User: What surface does this nanobody cover on its target, a betaproteobacterial methylated-DNA--protein-cysteine methyltransferase?

Target: MPRPDQYPEYQAVIATPVGPIGLAADGDVLVRLDFLPESLPLRPTQSAILREVERQLHAWFADPDVVFDIPWRADGSPHQQRVWQAIYAIGVGKTRTYAEIAHEVGSVARAVGGACGMNPIPIIIPCHRVVAANGLGGFNANRNGRDWLPIKRWLLTHEMQDLFAGESRGA

Starting binder: QLQLVESGGGLVQAGGSMRLSCAASRNIINSQLGWHRQAPGKQRELVAKIVLFFPDYADSVKGRFTISRDNTKNTVYLQMNSLKVEDTAVYYCAAGVRDPKKVYWGQGTQVTVSS

Advisor: It covers loops around target T95 and V131–L136, a helix bearing M160, and the following loop through L163 and F164. Every structure and effect on binding here comes from computation, not experiment.

User: What do the binder mutations Q32→N and D99→E do to affinity?

Advisor: They reduce predicted affinity, so the start remains the running best. In CDR1, Q32 hydrogen-bonds to the backbone of target Q161 and L163. The shorter asparagine bonds to M160 and Q161 and meets F164, but loses L163, possibly the cost. Binder position 99 makes no lasting contact either way.

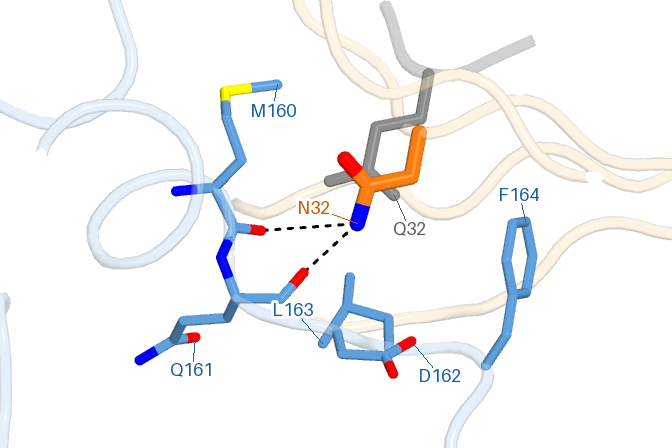
Q32→N beside target M160–F164, with the old side chain gray, the new orange and target residues blue. Only one of the repeated predictions is pictured each time, with dashes for its possible hydrogen bonds; some don't hold up in repeat predictions, and the text doesn't count them.

User: Is binding lower or higher after V97→W and V103→I?

Advisor: Essentially the same, as modelled, so neither stays. In CDR3, either residue at 97 only grazes target L163, while I103 adds L163 to valine's contacts with F164 and E167.

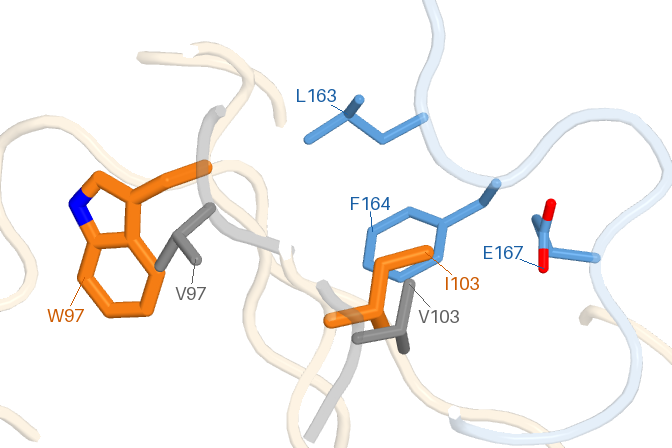
V97→W and V103→I with target L163, F164 and E167.

User: How do G96→H and K101→N affect recognition?

Advisor: Predicted recognition looks unchanged, and both are dropped. Unlike glycine, H96 rests against target L163 and F164 and hydrogen-bonds to L163 and E167. But binder position 101 loses L163, and binder A94 and V103 lose F164, so the changes may cancel.

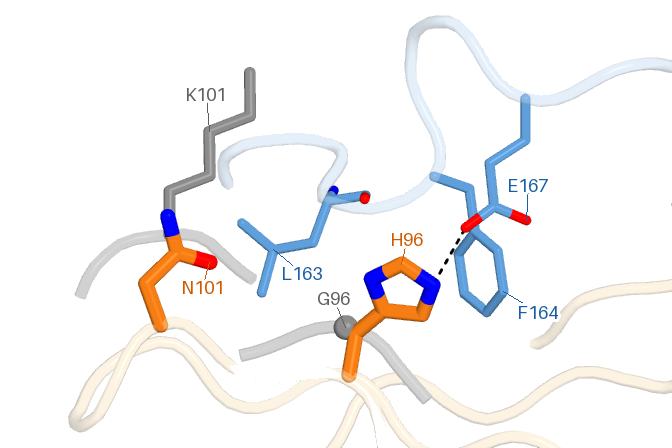
G96→H and K101→N with target L163, F164 and E167.

User: Is L33→V with A94→F a gain or a loss?

Advisor: A predicted loss. Binder position 33 loses its faint touch on target F164. F94 meets F164 as alanine does, but binder K49 no longer does, suggesting that the added bulk disturbs its neighbours.

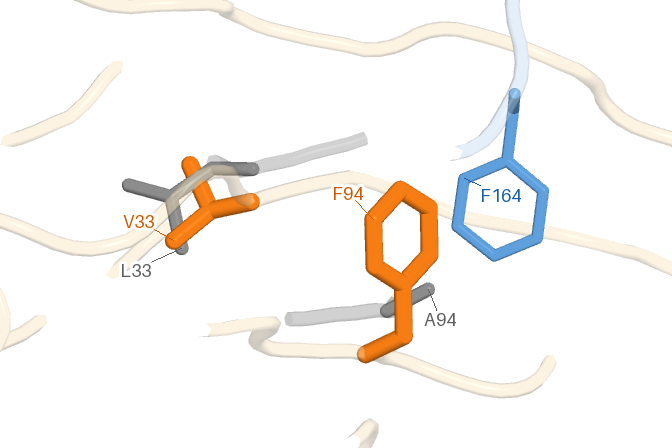
L33→V and A94→F with target F164.

User: Tell me whether F54→M, R98→Y and K101→Y help or harm binding.

Advisor: They harm it, by prediction. M54 keeps target R153 but loses L136. Y98 gives up arginine's salt bridge to target D65 and its bond to the E159 backbone. Both tyrosines lie against target L163, with Y101 adding a hydrogen bond, apparently too little compensation.

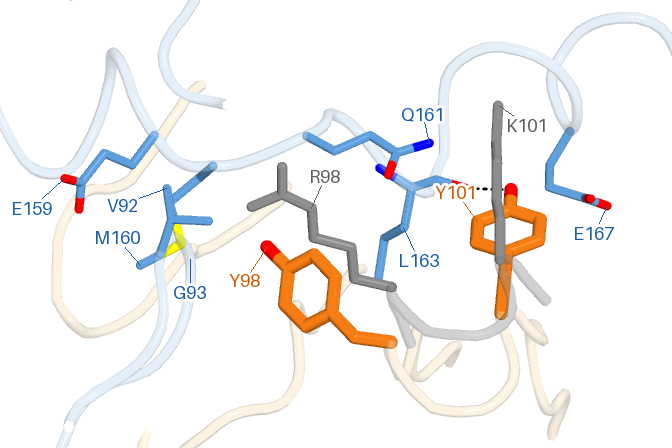
R98→Y and K101→Y near target E159, Q161 and L163.

User: Up, down or flat: binding after Q32→M and F53→S?

Advisor: Down, as computed. Methionine contacts target M160, L163 and F164 but lacks glutamine's hydrogen-bonding amide. In CDR2, F53 spreads over target V131 and A133–G135, whereas little serine hardly reaches that loop. Either loss could matter.

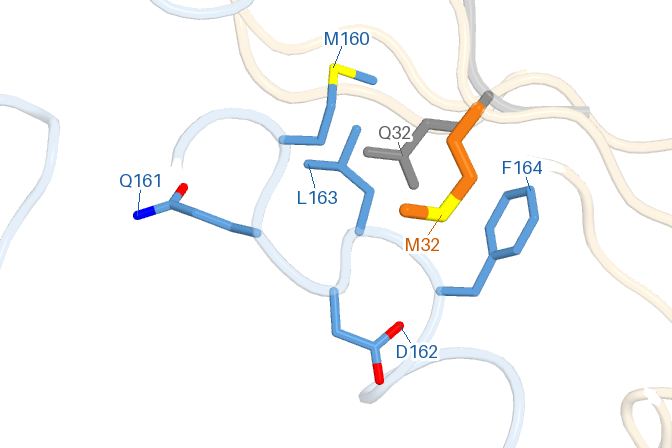
Q32→M beside target M160–F164.

User: What do F53→H and A95→W do to affinity?

Advisor: They reduce expected affinity. Beforehand, F53 covers the target's V131 loop and A95 skims target F164. The variant cannot be placed reliably, so no new contacts explain this step.

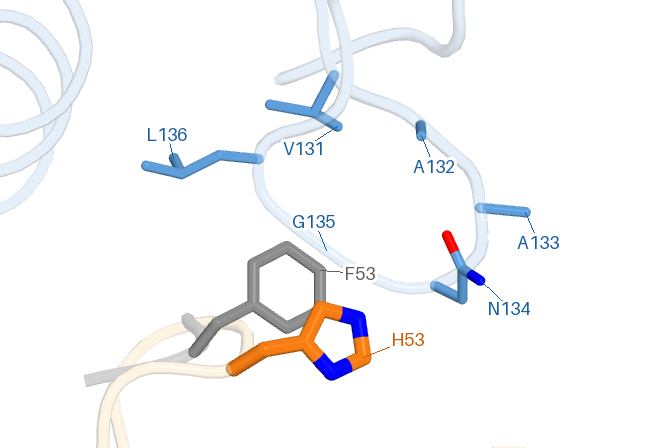
F53→H beside target V131–L136.

User: Is binding lower or higher after N30→S and A94→F?

Advisor: Far lower, in the prediction, leaving the start as the running best. N30 lies against target K94 and hydrogen-bonds to T95, while A94 touches target F164. The variant's binding geometry is uncertain, and the blame cannot be divided.

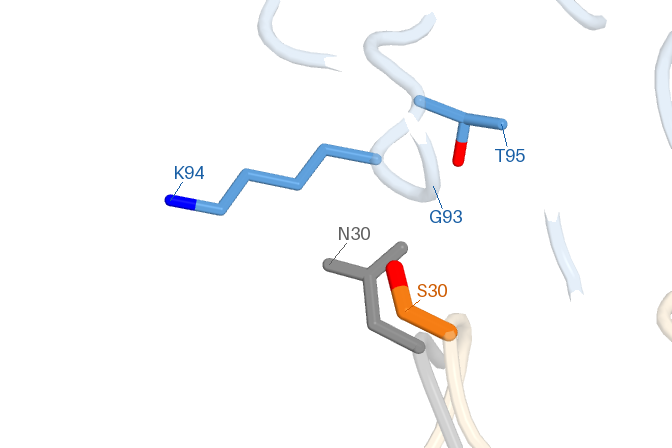
N30→S with target G93, K94 and T95.

User: How do L52→W and R98→I affect recognition?

Advisor: Modelled recognition is about the same, so neither is kept. W52 retains leucine's contacts with target T95, L156 and M160 and adds G93. I98 trades the salt bridge to target D65 for contact with G93 and Q161. New framework hydrogen bonds to target S168 and G170 may help offset that.

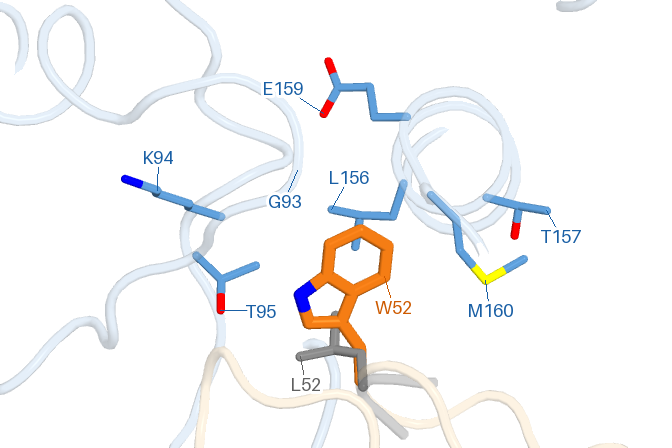
L52→W among target G93, T95, L156 and M160.

User: Are I29→R, N30→D and D99→T a gain or a loss?

Advisor: A predicted gain, and all three enter the running best. Where I29 only brushes target T97, R29 forms a salt bridge with target E100. D30 keeps target K94 and the bond to T95's backbone, though not to its side chain. T99 has no stable partner. The new charge pair is a plausible cause, but this step doesn't isolate it.

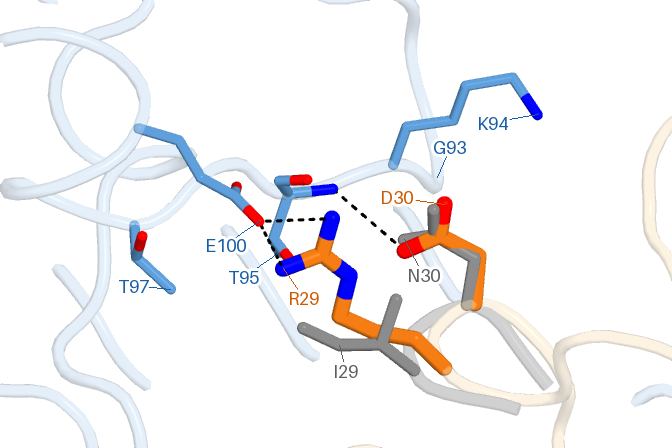
I29→R and N30→D with target K94, T95, T97 and E100.

User: Do D30→G and Q32→V help or harm?

Advisor: They harm predicted binding and are discarded. Glycine loses target K94 and T95. Valine keeps target F164 but cannot make glutamine's bonds to the backbone of M160, Q161 and L163. These backbone groups seem to want polar partners.

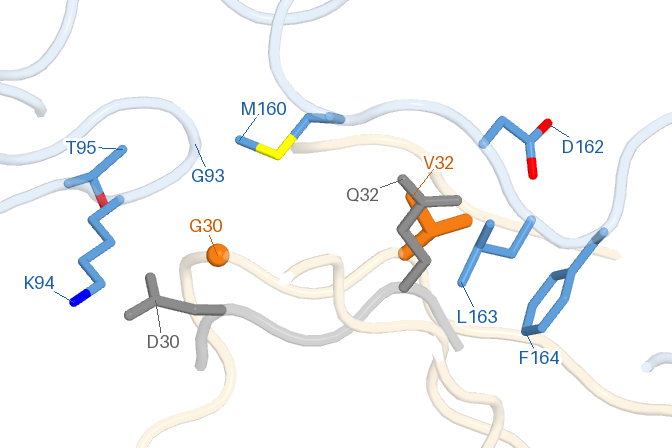
D30→G and Q32→V with target K94, T95, L163 and F164.

User: Up, down or flat after V51→I and V103→I?

Advisor: Up, as modelled, and both carry forward. One carbon larger than valine, I51 keeps target M160 and reaches D162, which binder K49 now also presses against. I103 keeps target F164 but loses E167. Since V103→I brings no gain in its earlier pairing, I51 seems the likelier contributor.

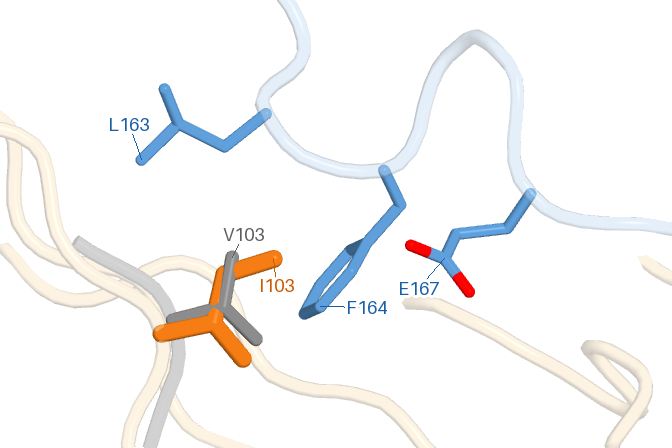
V103→I with target L163, F164 and E167.

User: What do F54→L and I103→L do to affinity?

Advisor: They lower computed affinity, so the running best stands. L103 adds target L163, but L54 loses target L136, and binder F53 slips off target V131. The same two losses accompany F54→M, suggesting that the ring helps seat this part of CDR2.

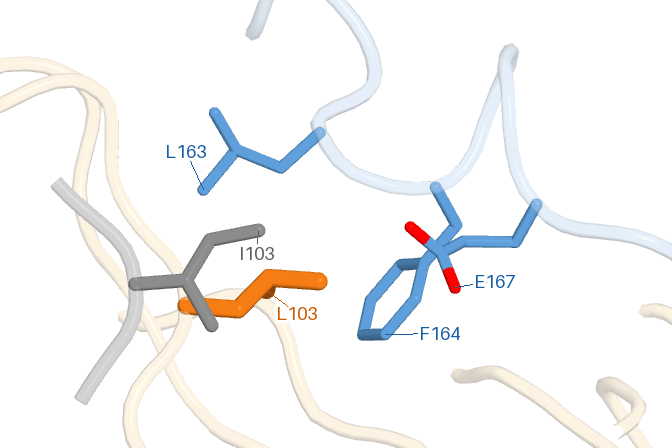
I103→L with target L163, F164 and E167.

User: Is binding lower or higher after I28→L and V97→W?

Advisor: Higher, by prediction, and both join the running best. Their own contacts don't explain it: binder position 28 still has no steady partner, and 97 still just grazes target L163. The effect may be indirect, since binder D30 and H36 gain hydrogen bonds to target T95 and E167, respectively.

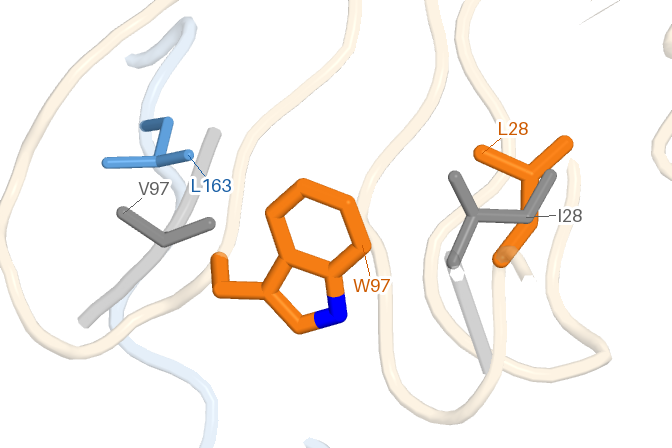
I28→L and V97→W with target L163.

User: How do D30→S and R98→H affect recognition?

Advisor: Predicted recognition suffers, and neither stays. Serine keeps the bond to target T95's backbone but loses its side chain and K94. Histidine hydrogen-bonds to target D65 and Q161, giving up arginine's salt bridge and its hold on E159 and M160. Binder K101 pairs with D65 instead, apparently without making up the difference.

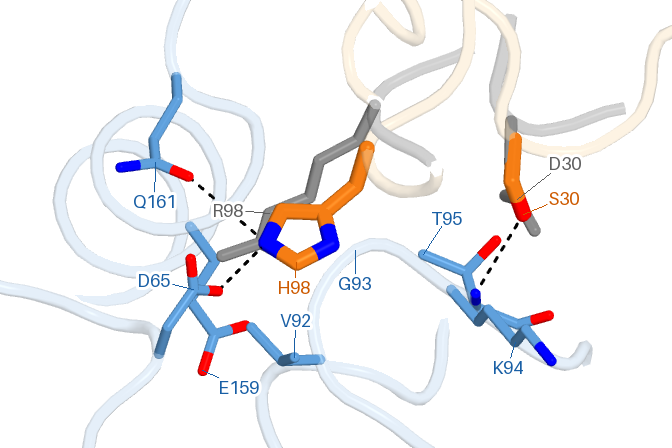
D30→S and R98→H with target D65, K94, T95 and Q161.

User: Which design is best overall?

Advisor: The one carrying I28→L, I29→R, N30→D, V51→I, V97→W, D99→T and V103→I. It is predicted to bind far better than the start, with a confidently modelled interface.

Final binder: QLQLVESGGGLVQAGGSMRLSCAASRNLRDSQLGWHRQAPGKQRELVAKIILFFPDYADSVKGRFTISRDNTKNTVYLQMNSLKVEDTAVYYCAAGWRTPKKIYWGQGTQVTVSS

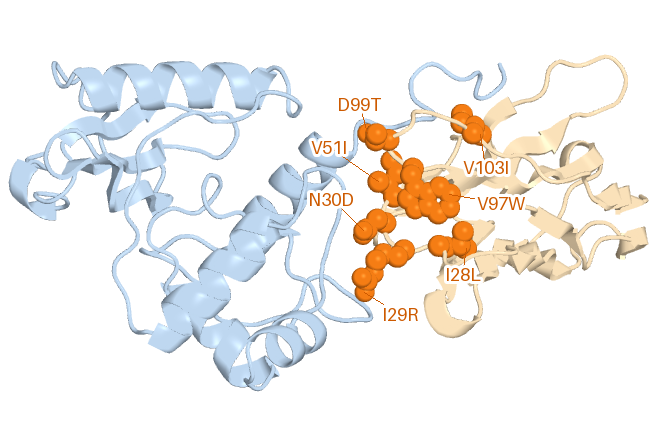
The final complex, with the target pale blue, the binder pale orange and side chains that differ from the start as orange spheres.

User: What does this target want from a binder?

Advisor: The predictions favor a polar CDR1: arginine at 29 facing target E100, aspartate or asparagine at 30 against target K94 and T95, and glutamine at 32 reaching the target backbone around L163. In CDR2, they favor K49 paired with target D162, hydrophobic residues at 51 and 52 over target M160, and phenylalanines at 53 and 54 on target V131–L136. In CDR3, they favor alanine at 94 and isoleucine at 103 beside target F164, and arginine at 98 near target D65, although isoleucine there is tolerated alongside W52.

Because the mutations come in groups, these preferences are inferences. The predictions argue against shrinking binder position 30, replacing Q32 or either CDR2 phenylalanine, and adding bulk at 94 or 95.